The binder covers a face of the S4 RNA-binding domain of *Lactobacillus acidophilus* tyrosine–tRNA ligase made up of β-strands, their neighbouring loops and a small patch of helix. This surface mixes aromatic and aliphatic side chains with charged ones.

Target sequence: KNIVDFLVDTKIEPSKRQAREDVKNGAIYVNGDREQSVDFEVDPSSAFDGKYVIIRKGKRKYTLVTI

Starting nanobody: DVQLVESGGGLVQAGGSLRLSCAASGFTISNEIMYWGRQAPGKGREWVSGIIPLFDLLAYASSVKGRFTISRDNAKNTLYLQMNNLKPEDTALYYCVKARYRPTNPNILEWTDDYWGQGTQVTVSS

In silico complex, binder last:
Amino acid sequence: KNIVDFLVDTKIEPSKRQAREDVKNGAIYVNGDREQSVDFEVDPSSAFDGKYVIIRKGKRKYTLVTI
Amino acid sequence: DVQLVESGGGLVQAGGSLRLSCAASGFTISNEIMYWGRQAPGKGREWVSGIIPLFDLLAYASSVKGRFTISRDNAKNTLYLQMNNLKPEDTALYYCVKARYRPTNPNILEWTDDYWGQGTQVTVSS
Repeated sequence: KNIVDFLVDTKIEPSKRQAREDVKNGAIYVNGDREQSVDFEVDPSSAFDGKYVIIRKGKRKYTLVTI
Repeated sequence: DVQLVESGGGLVQAGGSLRLSCAASGFTISNEIMYWGRQAPGKGREWVSGIIPLFDLLAYASSVKGRFTISRDNAKNTLYLQMNNLKPEDTALYYCVKARYRPTNPNILEWTDDYWGQGTQVTVSS
């Protein structure tokens, strides 16, 4: 699943526009890595144990999502 | 009072190993989300490794996976980070964090940092 759709579907971001902006601006970290490509794919290969994705938004806000 | 005290840092040559400890008081670590973060001079905070007990999950940032091992000793109320095959880019102040979390829905767990320690310096020379 595309990172922008993932962030909106999980309600981490309120809209696709905001999600694209936050990714491009470097505010989004996937499993500890900053992701600035709006084309990044969230899939089992990028998940802990194939199931868990940890998103950091900004400096201190974390969300664990089960996929 | 909640306190987190990190120790075990130091100067080590590349390829070496260190074990960091985080002694916790004022709460019991066994069911808490806890993680190690690090910060190099002039850089932002980096999440390194965490324990999420609800899912029996040990998680690692890609930059340390396979080299670092997080663990804990509930009897000593202490969190550990075993760091092997250290590289100069691992140089940073390492700190442990207790998270504050709130339930949202069955597939999503949100948290923020609650308490953190002063950190222990790790310096890896080339």

Residues are numbered sequentially along each chain, without an antibody numbering scheme, and all substitutions are in the binder. Every structure and outcome here is computed by a prediction model, so real binding may differ.

## Candidate 1: position 109

Leu109, in CDR3, forms a backbone-to-backbone hydrogen bond with the target's Leu64. What does Leu109Asn do?

Result: Predicted affinity decreases, and the model cannot place the binder reliably. Asparagine has the same backbone groups, so leucine's nonpolar side chain probably helps hold this pairing in place.

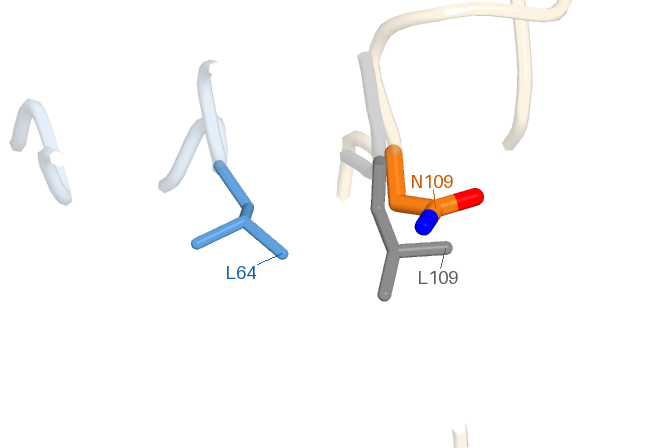
Leu109Asn near the target's Leu64, with the old side chain gray, the new one orange and target residues blue. Each close-up shows one of several predicted models, with close polar atoms joined by dashes; the text goes by what most predictions agree on, which may be fewer bonds.

## Candidate 2: position 35

Tyr35, in CDR1, rests against the target's Tyr62 and hydrogen-bonds to it. How does Tyr35Leu fare?

Result: Predicted affinity is about the same, and the starting design stays. Leu35 makes no lasting contact, while the binder's Trp47 gains one with the target's Asn31. The tyrosine's interactions appear dispensable.

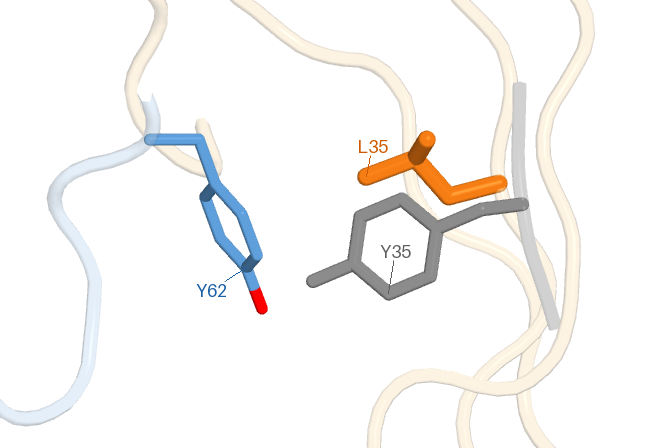
Tyr35Leu beside the target's Tyr62.

## Candidate 3: positions 109 and 113

In CDR3, Leu109 pairs with the target's Leu64, and Asp113 has a hydrogen bond to the target's Arg60 involving backbone atoms. What follows from Leu109Asn + Asp113Gly?

Result: The candidate is less likely to bind, by the model, and has no dependable binding position. Leu109Asn alone was already harmful, so the glycine's effect is unknown.

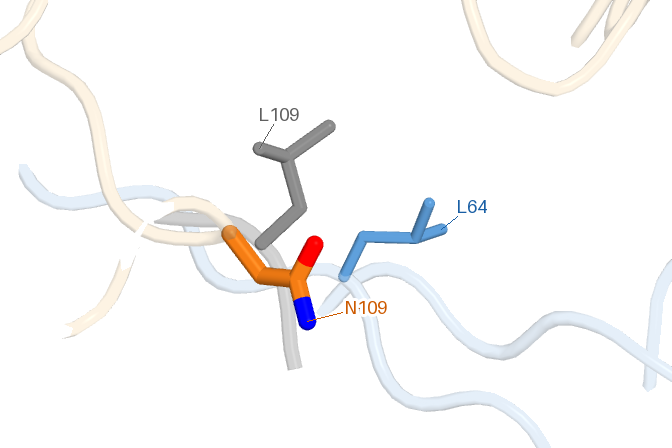
Leu109Asn beside the target's Leu64.

## Candidate 4: positions 35 and 111

Tyr35 touches the target's Tyr62. Trp111, in CDR3, lies against the target's Ile54, Tyr62 and Leu64, and pairs with Tyr62's backbone. What about Tyr35Asn + Trp111Tyr?

Result: This is a poorer predicted binder, with uncertain placement. Both substitutions add polarity near a hydrophobic patch, which may be costly, but neither can be singled out.

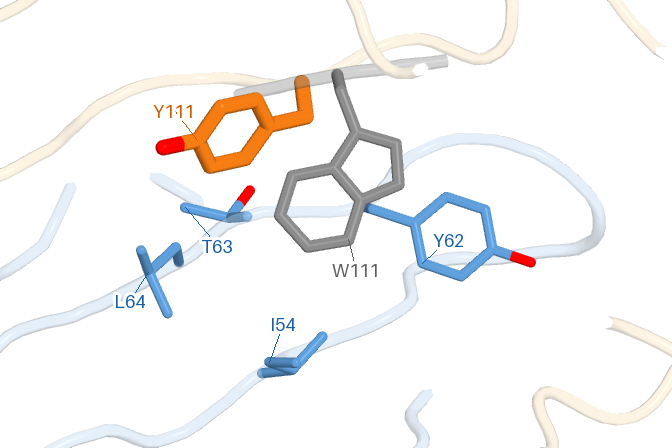
Trp111Tyr among the target's Ile54, Tyr62, Thr63 and Leu64.

## Candidate 5: position 111

Trp111's ring covers the target's Ile54, Tyr62 and Leu64. How does Trp111Gln compare?

Result: Predicted affinity decreases, and no convincing complex emerges. A flexible, polar amide is probably a poor cover for these largely nonpolar side chains.

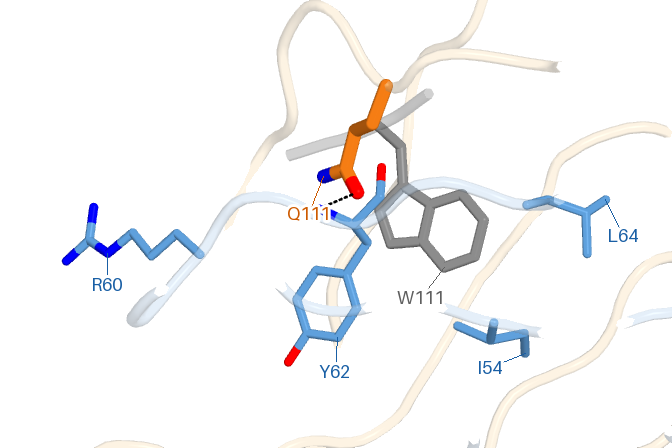
Trp111Gln with the target's Ile54, Arg60, Tyr62 and Leu64.

## Candidate 6: position 59

Ala59, in CDR2, touches the target's Phe48. What is the effect of Ala59Phe?

Result: The model finds it about as likely to bind, and it is not kept. Phe59 reaches the target's Ile54 as well as Phe48, and the binder's Trp47 and Thr112 now touch the target's Gly32 and Lys61, respectively. There seems to be room for a ring, but the added contacts bring no clear benefit.

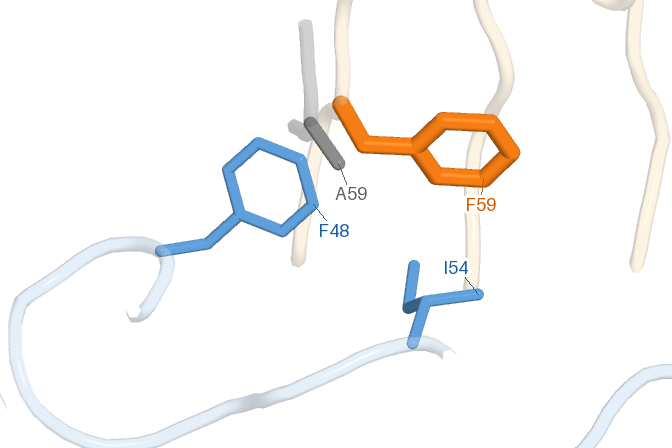
Ala59Phe near the target's Phe48 and Ile54.

## Candidate 7: position 57

Leu57, in CDR2, sits against the target's Tyr52. What happens with Leu57His?

Result: By the model, binding becomes less likely, and the binder's position is unresolved. A rigid, polar ring may fit against Tyr52 less well than leucine's branched hydrocarbon.

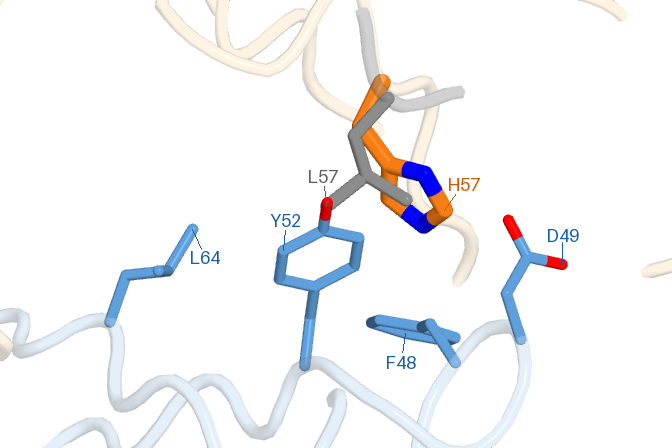
Leu57His with the target's Phe48, Asp49, Tyr52 and Leu64.

## Candidate 8: position 107

Asn107, in CDR3, shares a backbone hydrogen bond with the target's Thr66. What does Asn107Lys do?

Result: Predicted affinity holds roughly steady, so the starting design remains. Lys107 keeps the bond and also leans on Thr66, while the binder's Ile108 reaches the target's Val65. The backbone pairing apparently accepts either side chain.

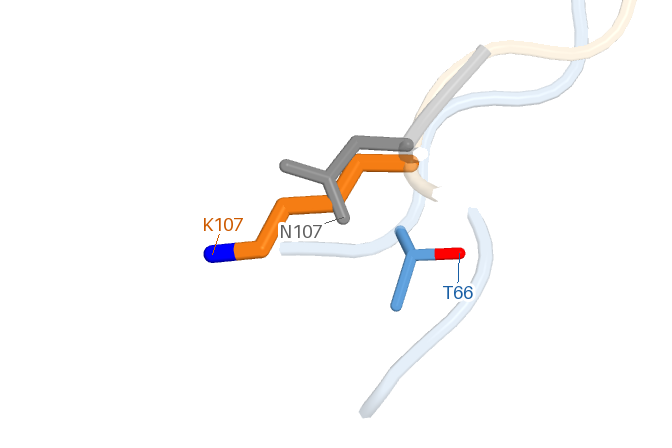
Asn107Lys beside the target's Thr66.

## Candidate 9: position 55

Phe55, in CDR2, contacts the target's Tyr52 and Leu64. How does Phe55Met fare?

Result: It is a comparable predicted binder and is not adopted. Methionine touches the same residues, suggesting that nonpolar bulk can serve here without a ring.

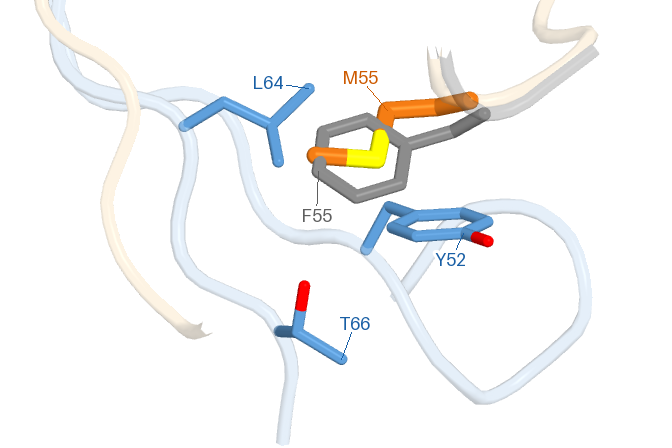
Phe55Met near the target's Tyr52, Leu64 and Thr66.

## Candidate 10: position 111

Trp111 spans the target's Ile54, Tyr62 and Leu64 and bonds to Tyr62's backbone. What follows from Trp111Phe?

Result: Predicted affinity increases, making this the best design so far. Phe111 loses Leu64 but retains the other contacts and the backbone bond, and the binder's Asp113 now lies against the target's Arg60. A compact, wholly nonpolar ring may settle into this site more easily.

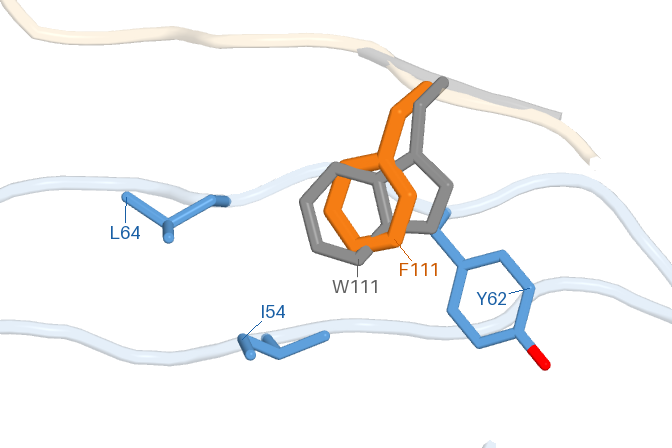
Trp111Phe among the target's Ile54, Tyr62 and Leu64.

## Candidate 11: position 113

In the design carrying Phe111, Asp113 lies against the target's Arg60. What about Asp113Glu?

Result: Predicted affinity barely moves, and aspartate stays. Glu113 trades that contact for a hydrogen bond to Arg60 involving the backbone. Either acid seems to suit this positively charged loop.

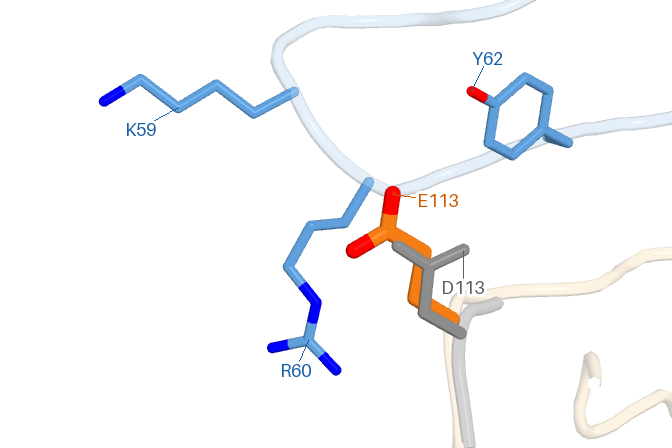
Asp113Glu near the target's Lys59, Arg60 and Tyr62.

## Candidate 12: positions 108 and 111

Ile108, in CDR3, touches Thr10 in the target's helix, and Phe111 covers the target's Ile54 and Tyr62. How does Ile108Tyr + Phe111Val compare?

Result: The candidate is far less likely to bind, by the model, and cannot be placed with confidence. Valine may be too short to replace the ring, though the tyrosine could share the blame.

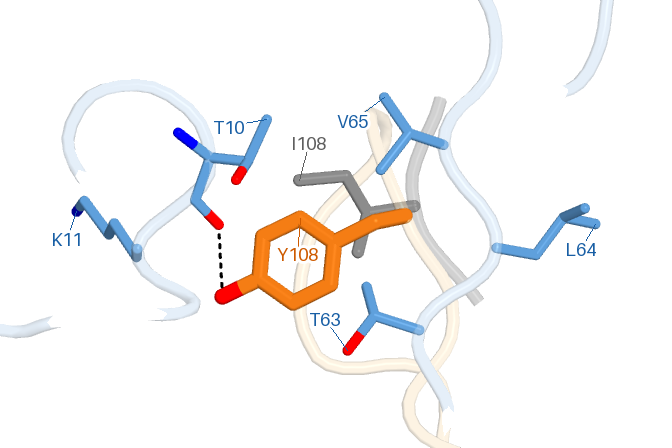
Ile108Tyr with the target's Thr10, Lys11, Thr63, Leu64 and Val65.

## Candidate 13: positions 55 and 107

Phe55 meets the target's Tyr52 and Leu64, while Asn107 pairs with the backbone of the target's Thr66. What does Phe55Tyr + Asn107Lys do?

Result: This is a better predicted binder, and both substitutions join Phe111 in the best design so far. Tyr55 keeps the same partners, and Lys107 adds contact with Thr66 to its backbone bond. Lysine alone made little difference earlier, hinting at a role for tyrosine or the combination, but that comparison predates Phe111.

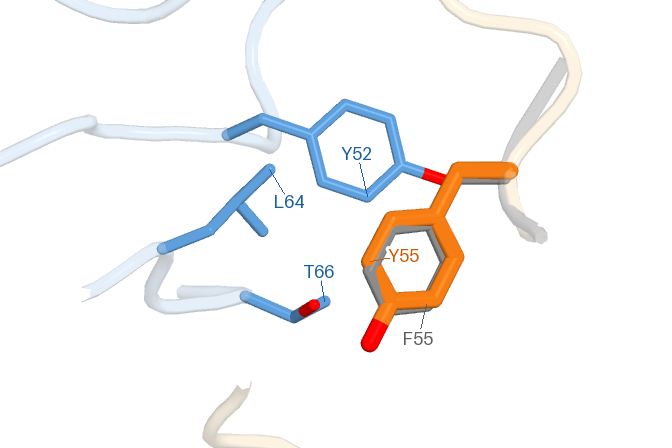
Phe55Tyr near the target's Tyr52, Leu64 and Thr66.

## Candidate 14: position 57

Leu57 still rests on the target's Tyr52. What is the effect of Leu57Phe?

Result: Predicted affinity decreases. Phe57 touches the target's Phe48 and Leu64 as well as Tyr52, but the binder's Trp47 loses a contact with Phe48. Since histidine also did worse, a ring here may crowd its neighbours.

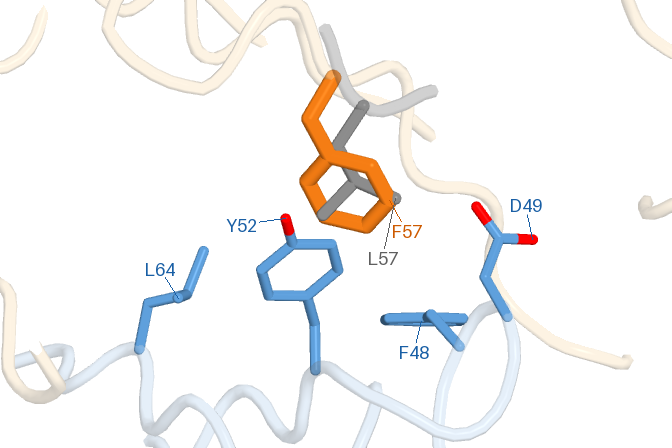
Leu57Phe with the target's Phe48, Asp49, Tyr52 and Leu64.

## Candidate 15: positions 107 and 108

Lys107 bonds to and leans on the target's Thr66, and Ile108 touches the target's Thr10. How does Lys107Thr + Ile108Tyr fare?

Result: The pair makes a poorer predicted binder. Tyr108 spreads over the target's Thr10, Thr63 and Val65, and the binder's Glu110 touches Thr63, but Thr107 no longer holds the target. Losing that backbone bond may outweigh the gains, and either substitution could cause it.

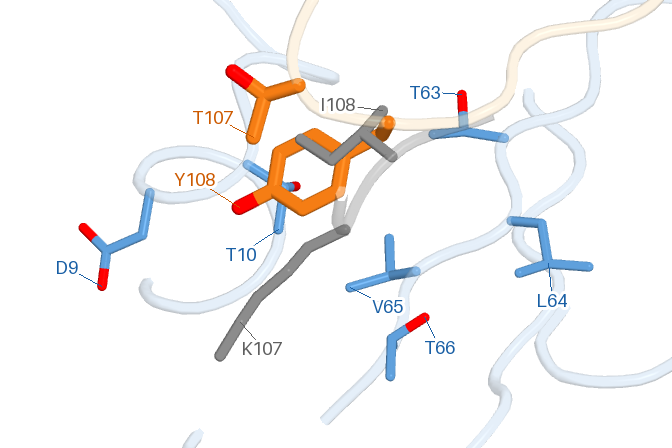
Lys107Thr + Ile108Tyr near the target's Thr10, Thr63, Val65 and Thr66.

## Candidate 16: position 100

Arg100, in CDR3, has no persistent contact with the target. What happens with Arg100Ile?

Result: Binding is less likely, by the model. Ile100 also stays clear of the target, but contacts with the target's Arg60 shift: the binder's Trp116 lets go, and its Asp113 gains a hydrogen bond involving the backbone. Arg100 may help shape the loop.

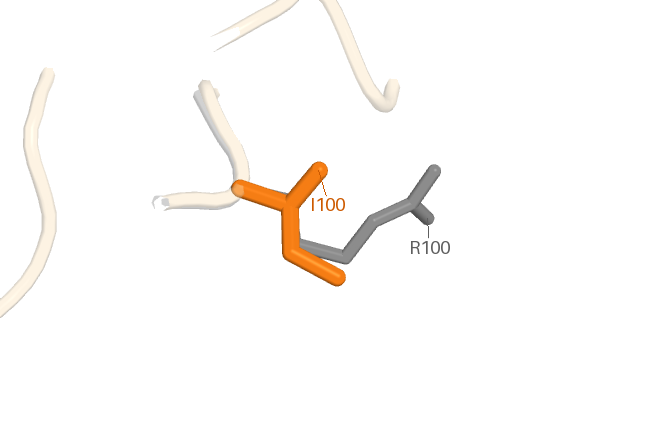
Arg100Ile, with no target residue close enough to draw.

## Candidate 17: position 103

Pro103, in CDR3, has no persistent contact with the target. What happens with Pro103Leu?

Result: Predicted affinity increases, and the substitution is kept. Leu103 makes no lasting contact either, so contacts do not explain the gain. Removing proline's backbone constraint might let the loop sit more favorably.

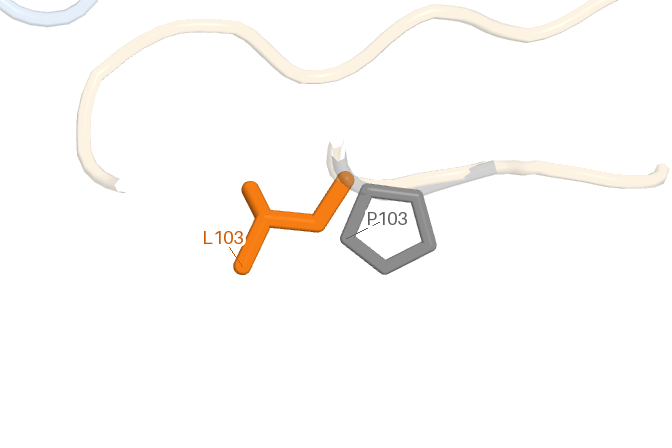
Pro103Leu, with no target residue close enough to draw.

## What the predictions favor

The best design overall carries Phe55Tyr + Pro103Leu + Asn107Lys + Trp111Phe. It is a far better predicted binder than the start, although the model is only moderately confident of its interface.

Final nanobody: DVQLVESGGGLVQAGGSLRLSCAASGFTISNEIMYWGRQAPGKGREWVSGIIPLYDLLAYASSVKGRFTISRDNAKNTLYLQMNNLKPEDTALYYCVKARYRLTNPKILEFTDDYWGQGTQVTVSS

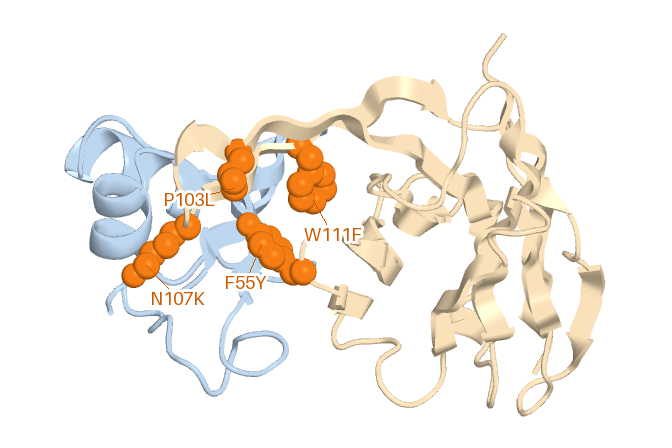
The final complex, with the target pale blue, the binder pale orange and side chains that differ from the start as orange spheres.

The predictions favor a CDR3 that pairs along the target's strand, with binder positions 107, 109 and 111 bonding to the backbone of the target's Thr66, Leu64 and Tyr62. Position 109 does better with leucine than asparagine. Position 111 does best with phenylalanine, whose nonpolar ring covers the target's Ile54 and Tyr62.

In CDR2, the target's Tyr52 is best served by leucine at binder position 57 and a large, mostly nonpolar residue at 55, where tyrosine did best in company with Lys107. Binder positions 35 and 59 tolerate the single substitutions tried, and either acid at 113 suits the target's Arg60. Away from the interface, the binder's Arg100 and Leu103 are favored.

The predictions argue against rings at binder position 57, polar amides at 109 or 111, and bulk that adds contacts at the expense of existing ones, especially the backbone pairing.